Interviewer: The target is a cyclase/dehydrase from Gammaproteobacteria: MRTISHSTSLRAEPDRVFELLSHVPNFVDLCDHVEHIERLGDDCYRWTIRAAGMRMGFDVEVCSAIAPEHFAWRSIRGIHNRGSYRLTPDGEGHTRVDFELEYKLNPILDAAVRRVAQSLVERVSGQLMDRAQQRLDAQAPRA

The starting nanobody, numbered sequentially, is: QVQLQESGGGLVQAGGSLRLSCAASGNTLSDYPVGWYRQAPGKEREFVAAILASGSTLYADSVKGRFTISRDNAKNTVYLQMNSLKPEDTAVYYCASGFTLYWGQGTQVTVSS

Backbone model:
């Protein structure tokens, strides 16, 4: 099981950040590697991602959604993974986002694709937060 | 919708050979990693072999040198050539694509001593 943790601060109130990050279809626009997200049910989504010239994916179930502070999921098919966002106020008009992701491949596939998986998660995390900030800025009310 | 269909399983004597096929509809297998897994009665499902979109292949230690995975893009089909079969290879063999996102129904392989 590999674990990745990332913390960042976004310029928006926690309710706005939670609304953006808890609406799973938004991630198609927040990350280039997310090719498609299909809603399978009320809290279930099929993700198709593209990395290293190949498609792969997973189905996830949202297992916690406590607005505006906590959102968590676990995989039910495909690449085994689980993760969460924890949101806390981070000063005037800012929200701290604590992201955690755990994932597991079988040992042979892990050895063969580990570098790609590591690079993908690092790139996705950085791009995702940059685009989240841009989208929140574009939606900010004018004073 | 993606569907995977395994075929080619059966009963074979130890030392014999079988070729399993995994044909897909609803996706292009060459765009996905495709793998074979197996599950013997009372045991956990285990990885056997995979072919990546790049064409790179991976094998479990227990089958290296005996099994060969390959892909025919024109037929949208992945194969598992199984040679020098042992009774320990007896299991239901499953095809999966997108790592473990899409699964076939499985095909039984029985190796008699």
């Amino acid at each position: 099981m590999r674990t990745i943790s990332h913390s960042t601060s976004l310029r928006a109130e926690p309710d706005r950040v939670f609304e953006l990050l808890s609406h799973v279809p938004n991630f198609v626009d927040l990350c280039d590697h997310v090719e498609h997200i299909e809603r399978l049910g009320d809290d279930c989504y099929r993700w198709t991602i593209r990395a290293a010239g190949m498609r792969m994916g997973f189905d996830v179930e949202v297992c916690s959604a406590i607005a505006p502070e906590h959102f968590a999921w676990r995989s039910i098919r495909g690449i085994h993974n689980r993760g969460s966002y924890r949101l806390t106020p981070d000063g005037e008009g800012h929200t701290r986002v604590d992201f955690e992701l755990e994932y597991k491949l079988n040992p042979i596939l892990d050895a063969a694709v580990r570098r790609v998986a590591q690079s993908l998660v690092e790139r996705v995390s950085g791009q995702l937060m940059d685009r989240a900030q841009q989208r929140l800025d574009a939606q900010a009310p004018r004073a | 919708q993606v569907q995977l269909q395994e075929s080619g399983g059966g009963l074979v004597q130890a030392g014999g050979s079988l070729r399993l096929s995994c044909a897909a509809s609803g996706n292009t297998l060459s765009d996905y990693p495709v793998g074979w897994y197996r599950q013997a009665p009372g045991k956990e499902r285990e990885f056997v072999a995979a072919i990546l979109a790049s064409g790179s292949t991976l094998y479990a230690d227990s089958v290296k040198g005996r099994f060969t995975i390959s892909r025919d893009n024109a037929k949208n089909t992945v194969y598992l050539q199984m040679n020098s079969l042992k009774p320990e290879d007896t299991a239901v063999y499953y095809c999966a694509s997108g790592f473990t996102l899409y699964w076939g129904q499985g095909t039984q392989v029985t190796v008699s001593s």

Designer: All structures and effects on binding here are computed, with nothing measured in a laboratory.

Interviewer: What comes of the nanobody substitutions Leu58Val in CDR2 and Thr100Gly in CDR3?

Designer: Predicted binding is improved, and both enter the working design. On a target helix, Leu58 touches Leu109 and Ala112, whereas the shorter valine meets Ile108. Gly100 loses threonine's side-chain contacts with target Gly78 but keeps the backbone hydrogen bond. Neither substitution can be credited separately.

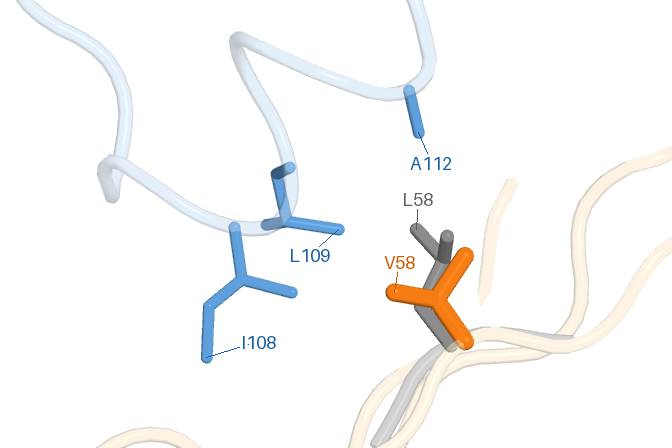
Leu58Val near Ile108, Leu109 and Ala112, with the old side chain gray, the new one orange and target residues blue. Only one of the repeated predictions is pictured each time, with dashes for its possible hydrogen bonds; the text goes by what most predictions agree on, which may be fewer bonds.

Interviewer: And Leu101Pro, in CDR3?

Designer: It is predicted to destabilize the complex severely. Leu101 lies against the target's strand residues Arg46, Gly57 and Phe58, and its backbone hydrogen-bonds to Arg77. No reliable pose emerges with proline, which probably cannot reproduce leucine's reach or backbone geometry.

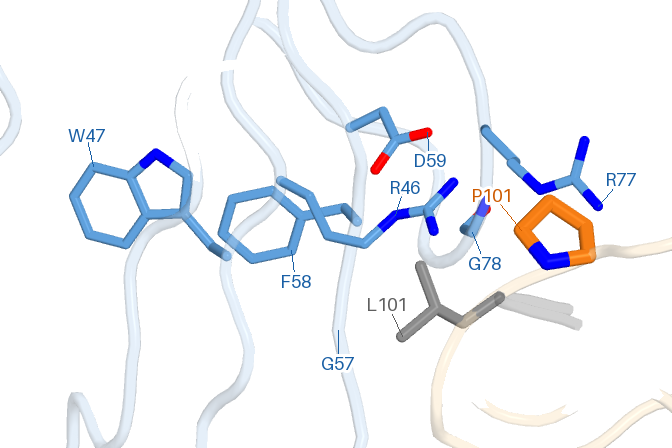
Leu101Pro overlaid on the earlier pose, near target Arg46, Gly57, Phe58 and Arg77.

Interviewer: What about Tyr32Phe in CDR1 with Leu52Pro in CDR2?

Designer: Predicted binding is greatly reduced. Tyr32 rests against target Arg55, while Leu52 only grazes Val113. The variant has no dependable placement, so the cause could be the missing hydroxyl, a proline-distorted loop, or both.

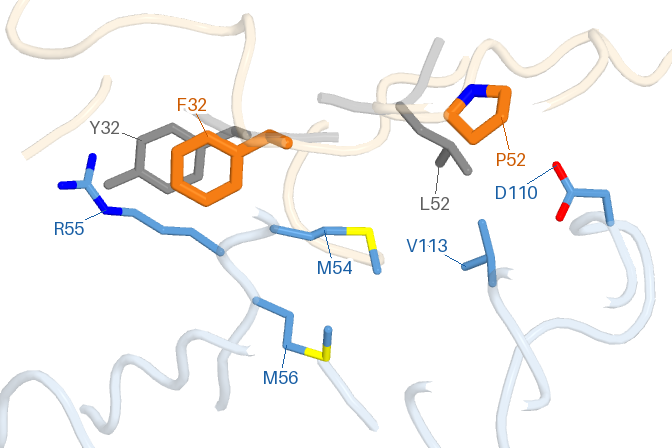
Tyr32Phe and Leu52Pro near target Met54, Arg55 and Val113.

Interviewer: How does Ala50Tyr in CDR2 fare with Phe99Leu in CDR3?

Designer: The pair is predicted to destabilize the complex. Tyrosine reaches target Asn106 and Leu109, where alanine scarcely brushes Leu109, and binder Leu52 gains Met54. Leu99 keeps phenylalanine's contacts with Met56 and Ile79 but loses Met54, Leu105 and Leu109. Either substitution could be responsible.

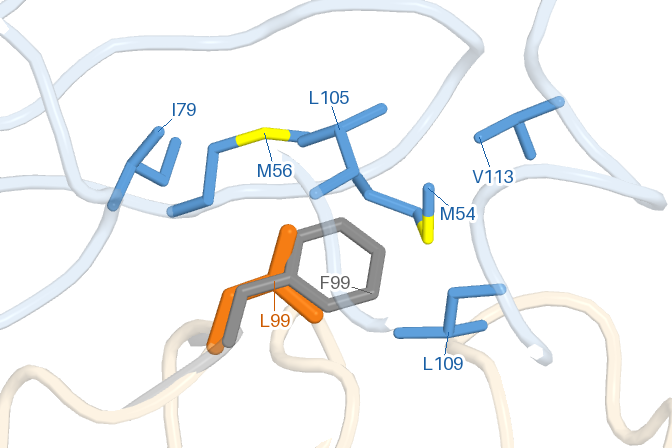
Phe99Leu among target Met54, Met56, Ile79, Leu105 and Leu109.

Interviewer: What happens with Tyr32Leu and Leu101Ser?

Designer: Predicted binding is sharply reduced, with no trustworthy pose. The ring against target Arg55 is gone, and small, polar serine replaces the leucine covering Arg46, Gly57 and Phe58. Lost nonpolar contact at either site is a plausible cause.

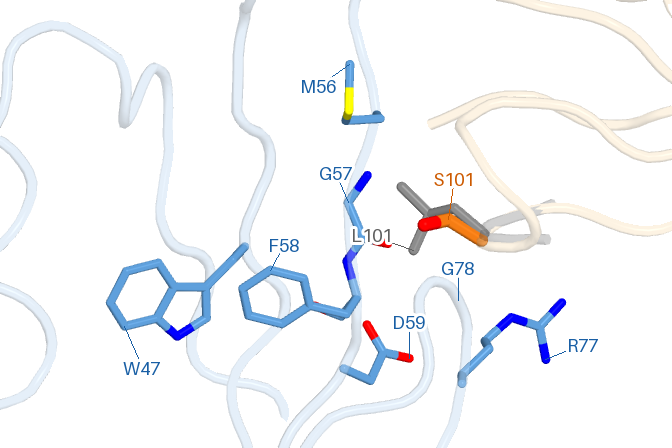
Leu101Ser overlaid on the earlier pose, near target Gly57, Phe58 and Arg77.

Interviewer: And Gly100Asp?

Designer: Predicted binding is essentially unchanged, so glycine stays. Aspartate keeps the backbone hydrogen bond to target Gly78. Elsewhere, binder Tyr37 gains a hydrogen bond to Asn106 and Leu101 touches Gly78, without evident benefit.

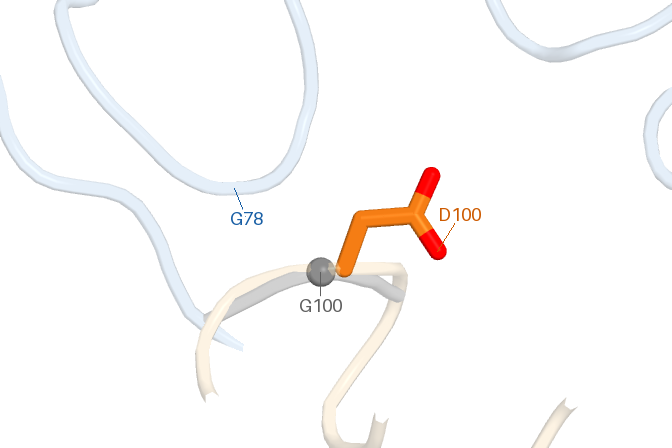
Gly100Asp beside target Gly78.

Interviewer: What does Phe99Val do?

Designer: It is predicted to stabilize the complex and joins the working design. Valine retains target Met56 and Ile79, gives up Met54, Leu105 and Leu109, and adds Ile108. Binder Pro33 and Ala50 also gain Ile108 as Val58 loses it, and framework Phe47 shifts from Asn106 to Pro107. The compact side chain may let the target helix settle more snugly. Shrinking this residue is thus not harmful in itself, though leucine remains untested alone.

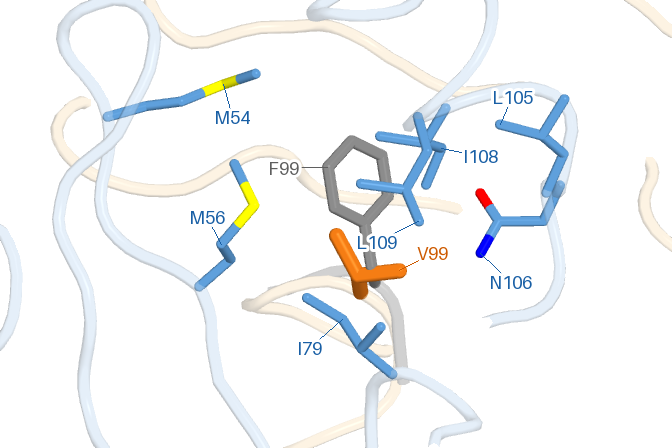
Phe99Val near target Met54, Met56, Ile79 and Ile108.

Interviewer: What about Asp31Trp, in CDR1?

Designer: Here predicted binding is reduced. The backbone hydrogen bond to target Arg55 survives, but aspartate's salt bridge gives way to a ring lying against the arginine, and binder Phe47 loses Ile108. Charge pairing seems to suit this spot better than bulk.

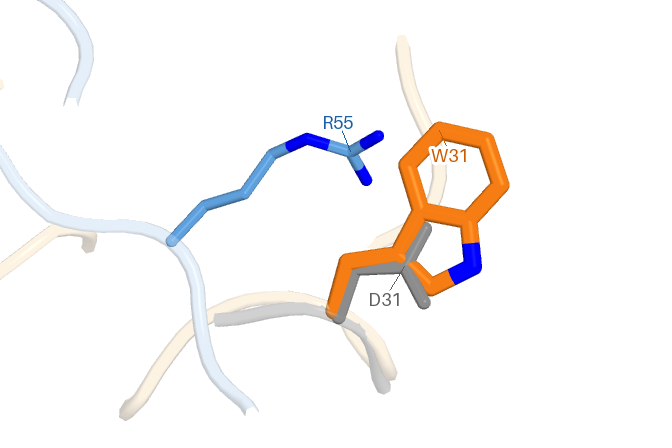
Asp31Trp beside target Arg55.

Interviewer: And Leu101Tyr with Tyr102Asp, both in CDR3?

Designer: Together they are predicted to destabilize the complex greatly, and the pose becomes uncertain. Tyrosine may be too large for leucine's place against target Arg46, Gly57 and Phe58. Tyr102 only lightly touches Arg46 and Arg77, but its replacement could also contribute.

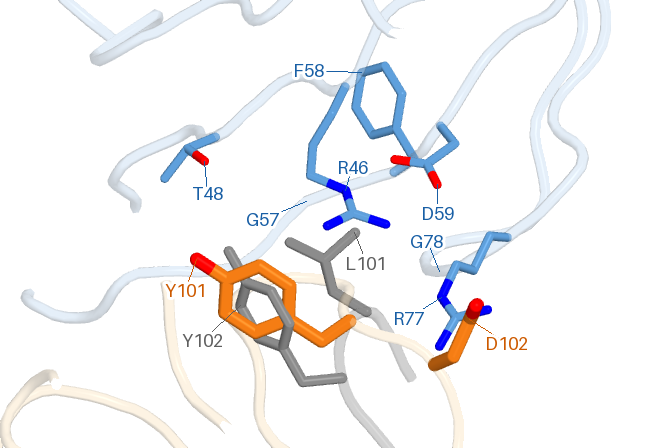
Leu101Tyr and Tyr102Asp overlaid on the earlier pose, near target Arg46, Phe58 and Arg77.

Interviewer: How does Ser56Lys, in CDR2, turn out?

Designer: Predicted binding stays about level, and serine is kept. It has no consistent target contact, while the longer lysine hydrogen-bonds to the backbone of target Ala111. Such a bond may barely repay the cost of restraining a flexible side chain.

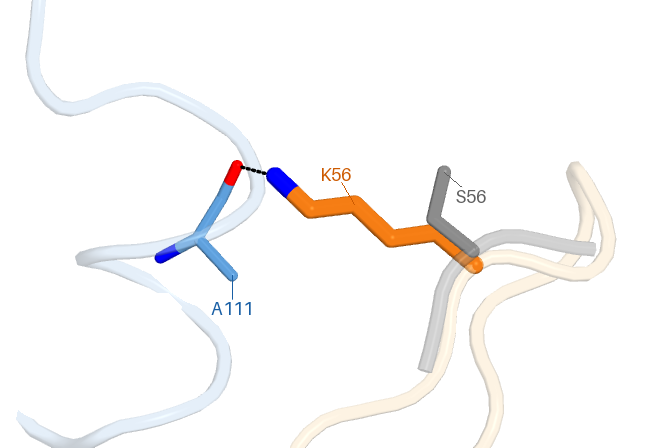
Ser56Lys beside target Ala111.

Interviewer: What follows from Ala53Leu in CDR2 with Leu101Phe?

Designer: Predicted binding is heavily reduced, and no convincing pose is found. Ala53 sits against target Met54, and Leu101 against Arg46, Gly57 and Phe58. Both replacements are nonpolar but larger, so crowding at either site could explain it.

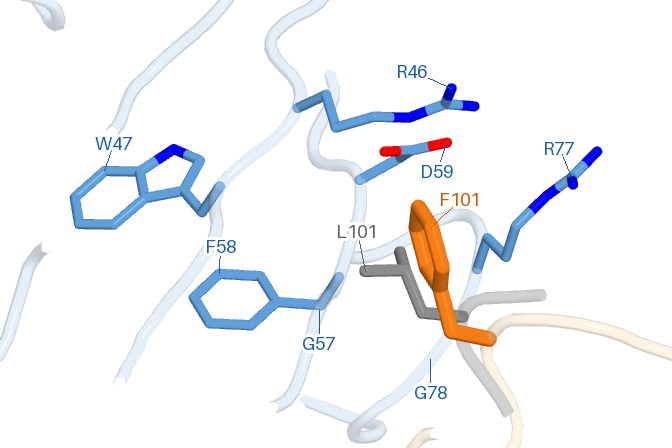
Leu101Phe near target Arg46, Gly57, Phe58 and Arg77.

Interviewer: What about Ser56Lys and Gly100Asp together?

Designer: This combination is predicted to stabilize the complex, and both are carried forward. Lys56 again reaches the backbone of target Ala111. Asp100 keeps glycine's backbone bond, nestles against Gly78 and hydrogen-bonds to Asn106, while binder Val99 loses Ile108. Each was neutral alone, but aspartate's earlier step had Phe99 beside it. Its new contacts might therefore depend on Val99, Lys56 or both.

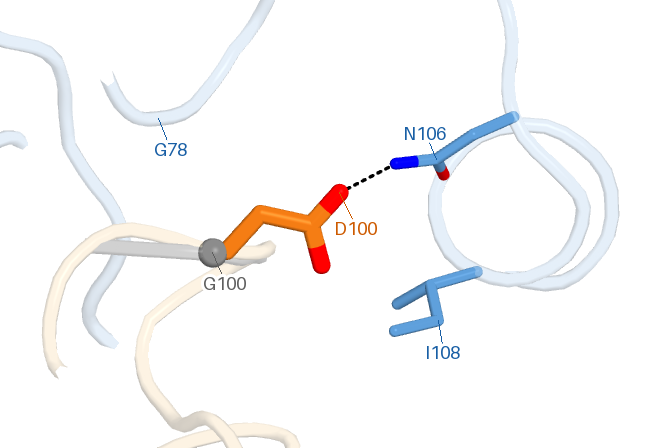
Gly100Asp near target Gly78, Asn106 and Ile108.

Interviewer: And Gly98Met with Tyr102Trp, in CDR3?

Designer: A large destabilization of the complex is predicted. Gly98 forms a backbone hydrogen bond with target Gly57; methionine loses it, touching Thr48, Met56 and Gly57 instead. Tryptophan only skims Arg46, which Tyr102 rests against. A side chain at 98 may push the backbones apart, though the effects are not separated.

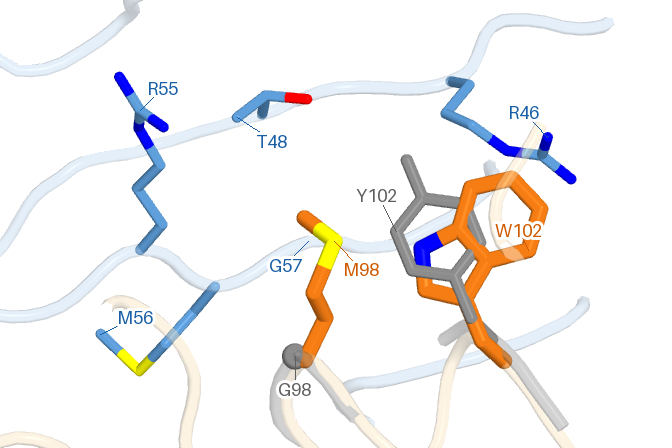
Gly98Met and Tyr102Trp near target Arg46, Thr48, Met56 and Gly57.

Interviewer: What is the result of Lys56Ser with Asp100Arg?

Designer: Predicted binding is strongly reduced, leaving no credible pose. Serine gives up lysine's reach to target Ala111, and a long, positive side chain replaces the aspartate beside Gly78 and Asn106. Since earlier designs tolerate Ser56, arginine is the likelier cause.

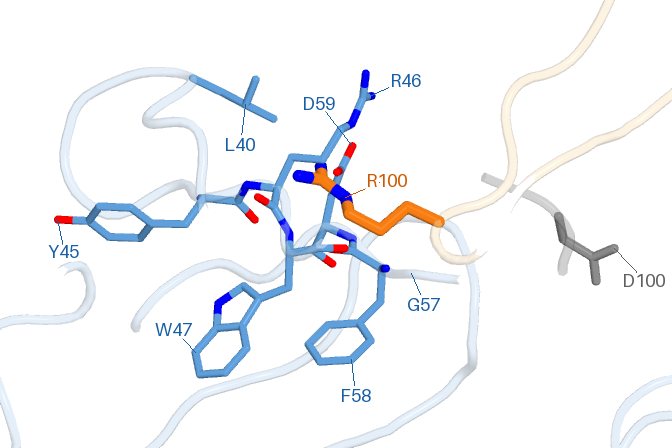
Asp100Arg overlaid on the earlier pose, near target Tyr45, Arg46, Phe58 and Asp59.

Interviewer: And Lys56Gly with Gly98Asp?

Designer: They are predicted to destabilize the complex markedly. Gly56 loses the bond to target Ala111. Asp98 merely brushes Arg55 and Gly57, without glycine's backbone bond. Binder Asp100 also loses its backbone bond to Gly78, and Leu101 leaves Arg46. This suggests CDR3 is displaced, again pointing to position 98 without isolating it.

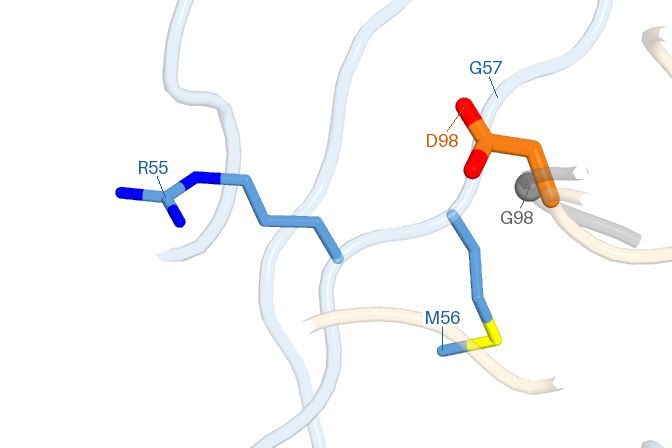
Gly98Asp near target Arg55, Met56 and Gly57.

Interviewer: Which design is best overall?

Designer: The one carrying Ser56Lys, Leu58Val, Phe99Val and Thr100Asp. Its predicted binding is greatly improved over the start, and its interface is modelled with confidence: QVQLQESGGGLVQAGGSLRLSCAASGNTLSDYPVGWYRQAPGKEREFVAAILASGKTVYADSVKGRFTISRDNAKNTVYLQMNSLKPEDTAVYYCASGVDLYWGQGTQVTVSS

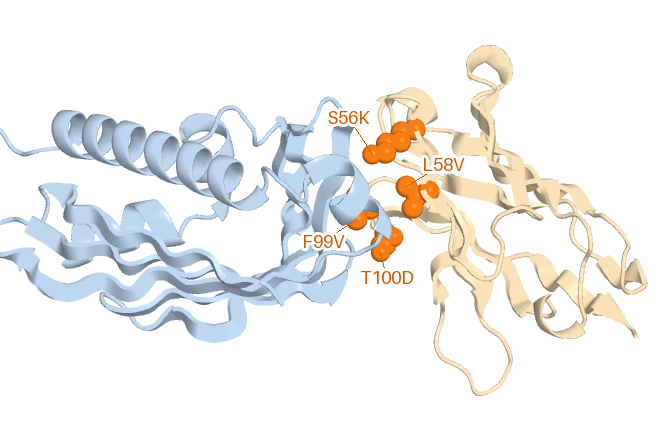
The final complex, with the target pale blue, the binder pale orange and side chains differing from the start as orange spheres.

Interviewer: What does this target want from a binder?

Designer: The predictions favor a closely fitting CDR3 whose backbone bonds to target Gly57, Gly78 and Ile79. That means glycine at binder position 98, compact valine at 99 against Met56 and Ile79, aspartate at 100 toward Asn106, and leucine at 101 over Arg46, Gly57 and Phe58, with Tyr102 alongside.

They also favor negative Asp31 and aromatic Tyr32 at target Arg55. Nonpolar Pro33, Phe47, Ala50, Leu52 and Ala53 cover Met54 and the helix around Ile108, while Lys56, retained together with Asp100, reaches Ala111.

They argue against proline at 101 and trading away Asp31's salt bridge. Side chains at 98, arginine at 100 and serine or aromatics at 101 also look unfavorable, although that evidence comes from paired substitutions.